Mutating a nanobody against a KEOPS complex Pcc1-like subunit

The target is the KEOPS complex Pcc1-like subunit from Ignisphaera aggregans: MNVVNTLSNKADLVLNLSGDECNMTEIIYNSIFAEVINPANVGKIITKITLDNCSIKIHVEADTISHLRAFLNSILYLINTSIGIIKIGKEFKQSQTQK

The starting nanobody, numbered sequentially rather than by an antibody scheme, is: QVQLVESGGGSVQAGGSLRLSCAASGNTAHVILLGWFRQAPGKEREGVAALIARTGDTYYADSVKGRFTVSLDNAKNTVYLQMNSLKPEDTALYYCAATELYDKHGLLSVGLWEYWGQGTQVTVSA

Structure prediction before any mutation:
Amino acid sequence: MNVVNTLSNKADLVLNLSGDECNMTEIIYNSIFAEVINPANVGKIITKITLDNCSIKIHVEADTISHLRAFLNSILYLINTSIGIIKIGKEFKQSQTQK
Amino acid sequence: QVQLVESGGGSVQAGGSLRLSCAASGNTAHVILLGWFRQAPGKEREGVAALIARTGDTYYADSVKGRFTVSLDNAKNTVYLQMNSLKPEDTALYYCAATELYDKHGLLSVGLWEYWGQGTQVTVSA
């Protein structure tokens, strides 16, 4: 009998980067992978992160609601920061190519 | 759905070596952990080795550290267990396993692992 571990506090995050932003998806995935599998200060936690084309899905289960919230806040901050950095880089590159 | 098929089991005298192979097929793109478990007669299934597919990082049960090595050939989608310096107490049915879940505190816990092979027998005689 195959038994999958579960905890009582669960969430799913889905990031869809359709259209022109799809090429950012793998970069964002790589930038957050380590934090998803080894988050700091969040207690007992089970995670899953998947990359499919233009989509990143994160599943998390935590022993407490406080640990779930801490995990989600940390990951959302990293995703937001990564998107911002990539967009700044694209604006700089576009400015250079106009010359 | 991930399918796992082990091979390479057999009989060997103590001190000998065997290499187990596990061919993974199906939807393997989301697998984060690959590993090996074993079950000796009359005992519970126990974790032997785990590997993070993306990074290649490996983890071992204390009873096999220094003797066993887990590795992954991404091109063949095949995970290996090299077993050296085999002892009679290594005799067991060896299972390949995979999961899309990660728990840093329970990497070798049976309950974390979602997909299982049918097992291959390893017998080590004195």

All structures and binding outcomes here are computational predictions, and none has been measured.

1. The first variant changes binder His30 to Leu in CDR1 and His105 to Tyr in CDR3. In the starting design, our initial parent, His30 rests against target Thr50 and Asp52 and hydrogen-bonds to Asp52, while His105 only grazes target Gly43. Predicted affinity falls, and the parent is kept. The variant cannot be placed reliably on the target. Leucine's inability to make the hydrogen bond is a plausible cause, but either mutation could be responsible.

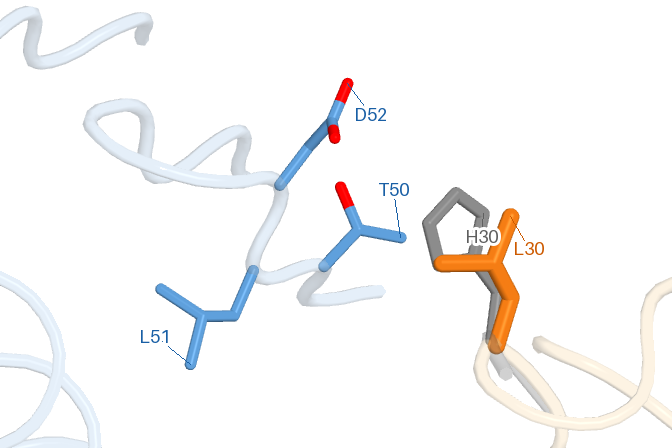
His30 to Leu, with the old side chain in gray, the new one in orange, and target Thr50, Leu51 and Asp52 in blue. Each close-up shows one of several predicted models, with close polar atoms joined by dashes; the text goes by what most predictions agree on, which may be fewer bonds.

2. This variant combines Tyr102 to Glu with Gly111 to Ser, both in CDR3. Tyr102 lies against target Ile37 and shares a backbone hydrogen bond with target Thr47; Gly111 makes a similar bond with target Val4. The pair is computed to be unfavorable and is dropped. No dependable pose emerges. A carboxylate may be poorly suited to the nonpolar Ile37, although its effect cannot be separated from the serine's.

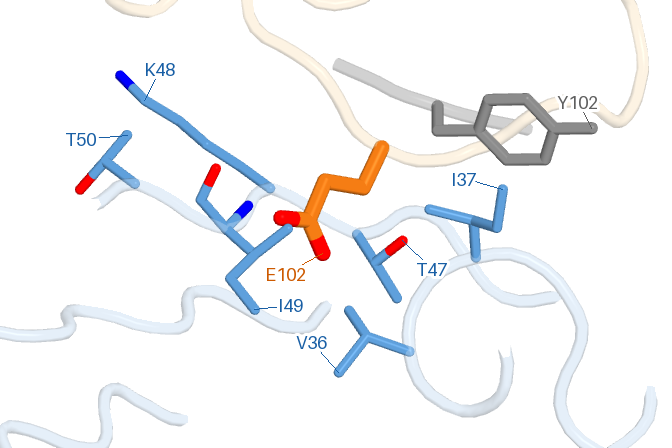
Tyr102 to Glu, overlaid on the parent's pose, with target Val36, Ile37 and Thr47 to Thr50.

3. Binder Tyr102 to Met alters the same neighbor of target Ile37 and Thr47, this time alone. Predicted affinity rises sharply, and the variant becomes the parent. Methionine keeps both the Ile37 contact and the backbone bond to Thr47, so the contacts do not explain the gain. Its flexible, nonpolar side chain may simply fit more easily in this version of the loop.

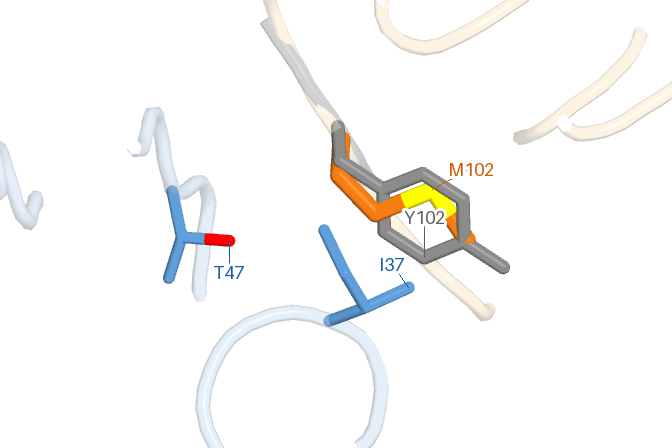
Tyr102 to Met, with target Ile37 and Thr47.

4. His105 to Gln replaces the binder residue that brushes target Gly43. The score is essentially unchanged, so the parent stays. Glutamine hydrogen-bonds to the Gly43 backbone and leans on target Lys44. A new polar contact may do no more than repay the cost of displacing water.

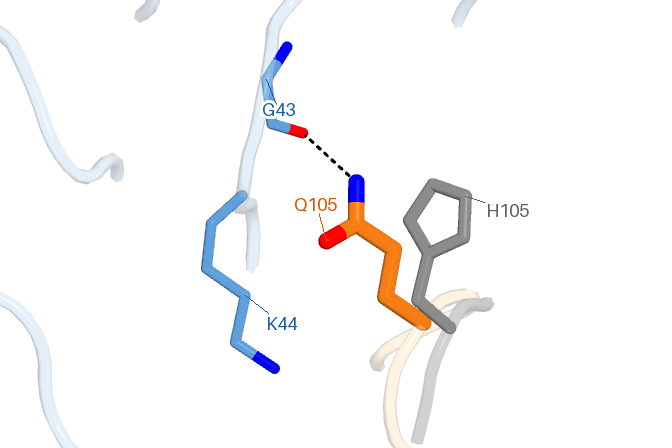
His105 to Gln, with target Gly43 and Lys44.

5. Ile32 to Met changes a CDR1 residue that sits against target Phe33. The mutation is predicted to boost binding and is carried forward. Met32 touches both Phe33 and target Ile37, while binder Ile52 loses its own contact with Phe33. The longer, unbranched side chain probably reaches across this hydrophobic helix surface more effectively.

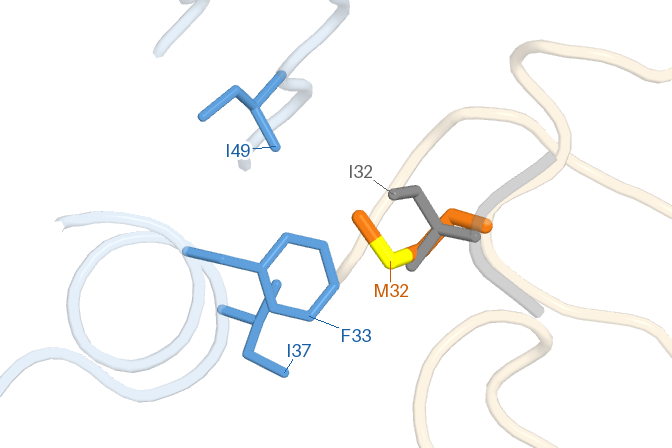
Ile32 to Met, with target Phe33, Ile37 and Ile49.

6. Ile52 to Gly in CDR2 is paired with Gly111 to Phe in CDR3. In the current parent, Ile52 lightly touches target Ile37, and the Gly111 backbone bonds to that of target Asn5. The variant is far inferior by the score and is discarded. Its placement is uncertain. Removing the isoleucine side chain could loosen the binder's loops, or the added ring could crowd the interface.

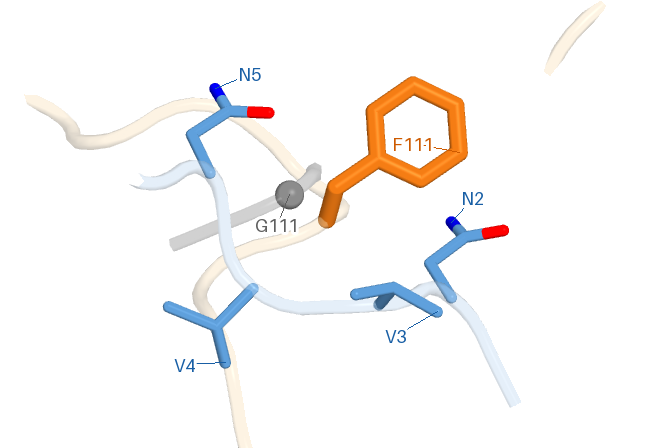
Gly111 to Phe, overlaid on the parent's pose, with target Asn2, Val3, Val4 and Asn5.

7. Binder Gly111 to His changes only the backbone partner of target Asn5. The mutation is computed to be about neutral, and glycine is retained. Histidine rests against Asn5, but the backbone bond is no longer seen, suggesting an even trade. Since a ring is tolerated here, bulk alone is a doubtful explanation for the previous result.

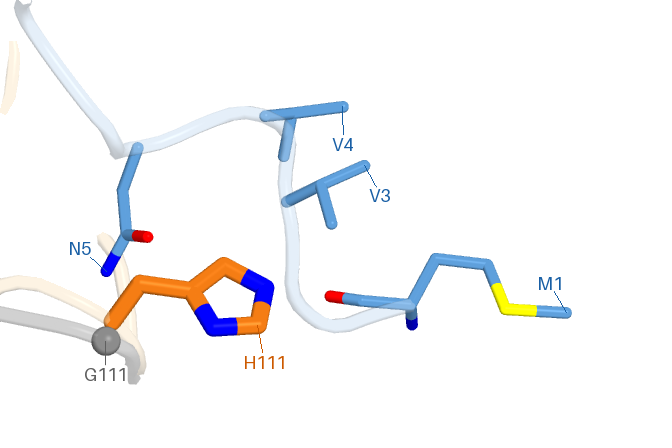
Gly111 to His, with target Met1, Val3, Val4 and Asn5.

8. Leu101 to Asp and Lys104 to Arg come together in CDR3. Leu101 lies on target Ile46 and Lys48, while Lys104 touches and hydrogen-bonds to target Asn38. Predicted affinity falls steeply, leaving the parent in place. The model finds no convincing binding arrangement. A short, charged aspartate would likely cover Ile46 poorly, though the arginine may also contribute.

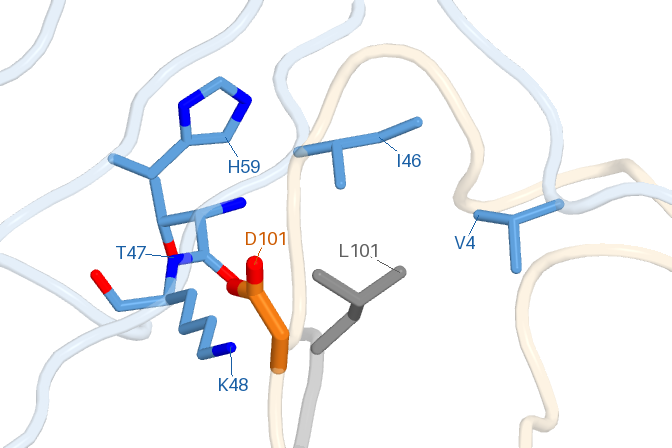
Leu101 to Asp, overlaid on the parent's pose, with target Val4, Ile46, Thr47, Lys48 and His59.

9. Binder His30 to Asn replaces a residue that contacts target Thr50 and hydrogen-bonds to target Asp52. Predicted affinity holds roughly steady, and the parent is unchanged. Asparagine keeps the Thr50 contact and bonds instead to the backbone of target Leu51. One polar link to this strand apparently substitutes for another.

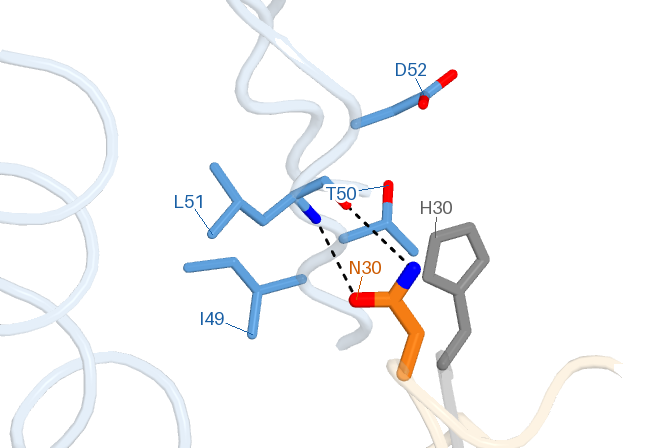
His30 to Asn, with target Ile49, Thr50, Leu51 and Asp52.

10. Ile52 to Tyr alters the CDR2 residue at the edge of target Ile37. It is predicted to diminish binding greatly and is not kept. Tyrosine makes no consistent contact with the target. Losing so light a contact hardly explains the result; isoleucine may instead help to support neighboring binder residues.

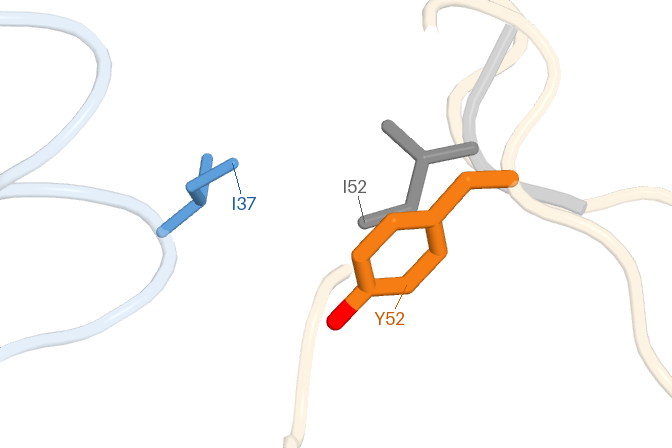
Ile52 to Tyr, with target Ile37.

11. His30 to Ile returns to the binder position that meets target Thr50 and Asp52. This variant is inferior by the score, so histidine stays. Isoleucine has no lasting hold on the target. Comparison with the neutral asparagine suggests that this site prefers a side chain able to form a hydrogen bond.

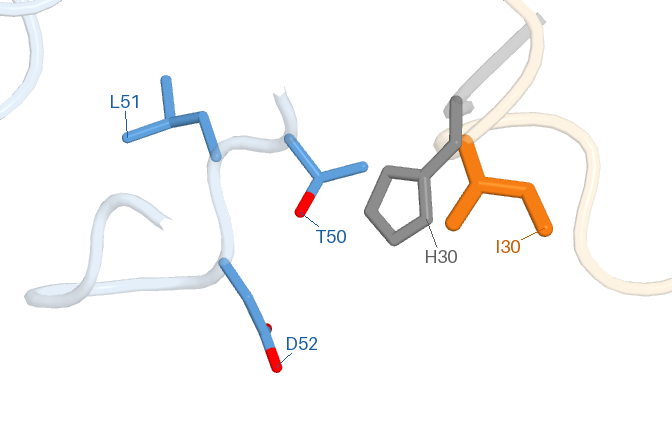
His30 to Ile, with target Thr50, Leu51 and Asp52.

12. Ser109 to Val changes a CDR3 residue that just reaches target Asn5. The mutation is computed to be strongly unfavorable and is set aside. There is no trustworthy pose, and serine's marginal contact does not account for the loss. A branched, nonpolar side chain might disturb the shape of the loop.

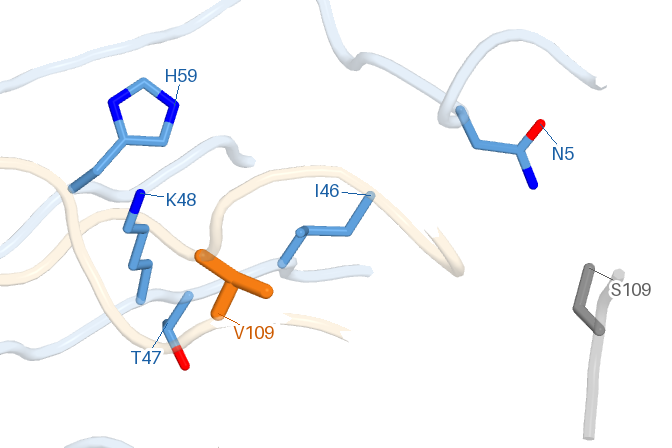
Ser109 to Val, overlaid on the parent's pose, with target Asn5, Ile46, Thr47, Lys48 and His59.

13. Leu112 to Pro affects a CDR3 residue in glancing contact with target Val4 and Ile46. Predicted affinity falls by a wide margin, and the parent stands. The nanobody adopts a different pose, in which Pro112 skims target Lys87 and Glu91. Proline restricts the backbone and lacks an amide hydrogen, so it may disrupt the loop conformation that suits the original site.

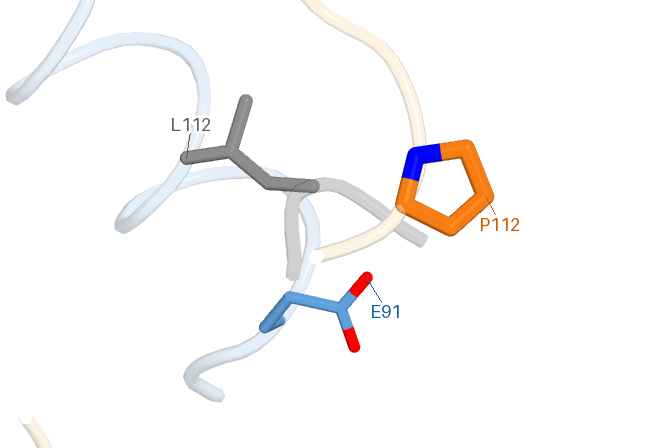
Leu112 to Pro, with the parent overlaid on the new pose and target Glu91 shown.

14. Binder His30 to Tyr accompanies Leu101 to Ile. His30 engages target Thr50 and Asp52, and Leu101 covers target Ile46 and Lys48. By the score the combination is far inferior, and neither mutation is kept. Tyr30 touches Thr50 and bonds to the backbone of target Leu51, while Ile101 keeps Ile46 and trades Lys48 for target Val4. These contacts do not clearly explain the loss. Because Tyr30 makes the same contacts as the neutral Asn30, the altered branching at 101 is a suspect, but so is tyrosine's size.

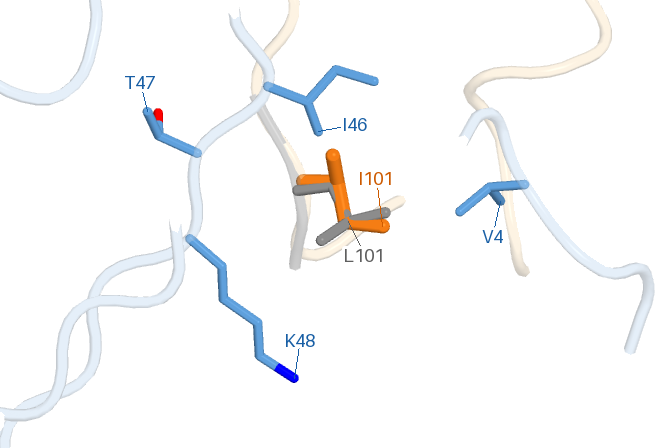
Leu101 to Ile, with target Val4, Ile46, Thr47 and Lys48.

15. Binder Leu101 to Arg is combined with Met102 to Tyr, which restores the starting residue there. Leu101 contacts target Ile46 and Lys48; Met102 contacts target Ile37 and bonds to the backbone of target Thr47. Together they are predicted to boost binding, giving a new parent. Arg101 lies along target Val4 and Ile46, hydrogen-bonds to the backbone of target Asn5 and forms a salt bridge with target Glu61. Tyr102 keeps the Thr47 bond, touches target Val36 and Ile37, and bonds to the Ile37 backbone. Elsewhere, binder Ile52 regains target Phe33 and binder Arg54 gains a salt bridge to target Glu26, while binder Met32 and Lys104 lose their packing against target Ile37 and Asn38, respectively. Arginine plausibly fits by offering both a nonpolar stem and a charged tip. Neither mutation is isolated here, and since methionine far outscores tyrosine beside Leu101, the preference at 102 may depend on its neighbors.

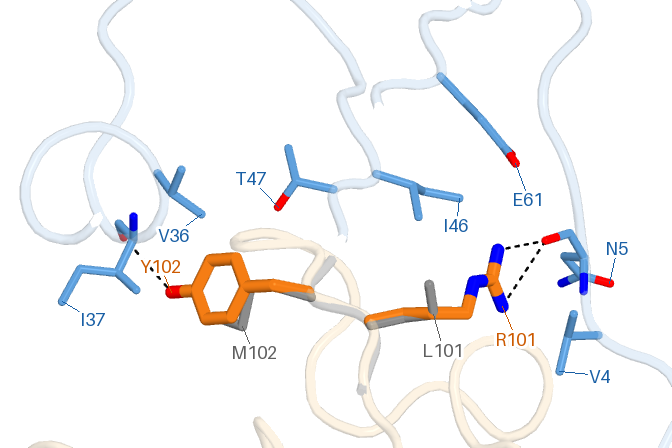
Leu101 to Arg and Met102 to Tyr, with target Val4, Asn5, Val36, Ile37, Ile46, Thr47 and Glu61.

16. Arg101 to Asn and Tyr102 to Arg change the same binder pair. Arg101 reaches target Val4, Asn5, Ile46 and Glu61, and Tyr102 meets target Val36, Ile37 and Thr47. The variant is computed to be highly unfavorable, and the parent remains. No reliable complex is modelled. Asparagine cannot form the salt bridge, and arginine would bring charge to a hydrophobic patch, so either could be costly.

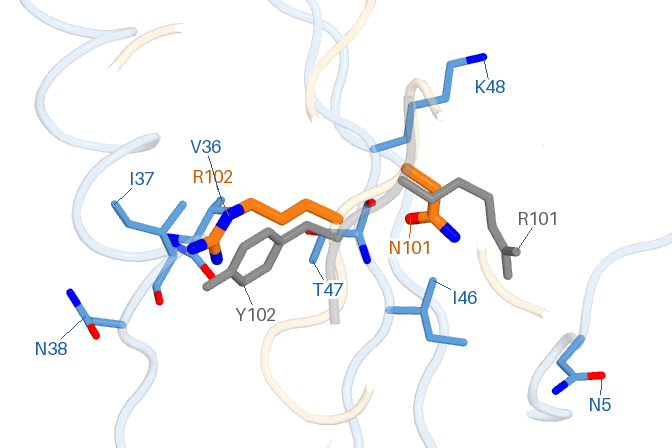
Arg101 to Asn and Tyr102 to Arg, overlaid on the parent's pose, with target Asn5, Val36 to Asn38 and Ile46 to Lys48.

The best design overall is variant 15: QVQLVESGGGSVQAGGSLRLSCAASGNTAHVMLLGWFRQAPGKEREGVAALIARTGDTYYADSVKGRFTVSLDNAKNTVYLQMNSLKPEDTALYYCAATERYDKHGLLSVGLWEYWGQGTQVTVSA

It differs from the start by Ile32 to Met and Leu101 to Arg, position 102 having returned to tyrosine. Its predicted affinity is far above that of the start, and its interface is modelled with confidence.

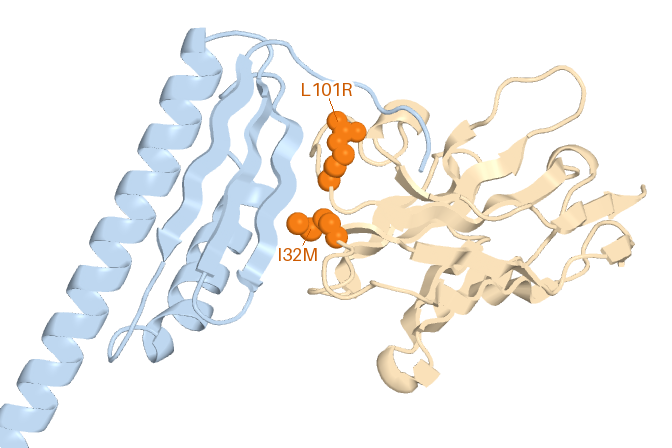
The final complex, with the target in pale blue, the binder in pale orange and side chains that differ from the start as orange spheres.

The predictions favor a binder whose CDR3 pairs with the target backbone at Thr47 and covers the hydrophobic surface nearby. At binder position 101, they favor a side chain that covers target Ile46, in the best design an arginine that also reaches target Glu61. Position 102 suits methionine or tyrosine against target Ile37, depending on context. Methionine at 32 and isoleucine at 52 suit target Phe33, and position 30 favors a modest-sized hydrogen-bonding residue, histidine or asparagine.

Around this core, the model shows salt bridges from binder Arg54, Glu100 and Asp103 to target Glu26, Lys48 and Lys44, respectively. Binder Lys104 bonds to target Asn38, and binder Gly111 and Glu114 make backbone bonds near the target's N terminus. Of these, only position 111 is tested alone, and it tolerates histidine.

The predictions disfavor isoleucine at 30, tyrosine at 52, valine at 109 and proline at 112; the last three show that a residue with little target contact is not necessarily free to change. Aspartate, asparagine or isoleucine at 101 and charged residues at 102 also look best avoided, although that evidence comes only from paired mutations.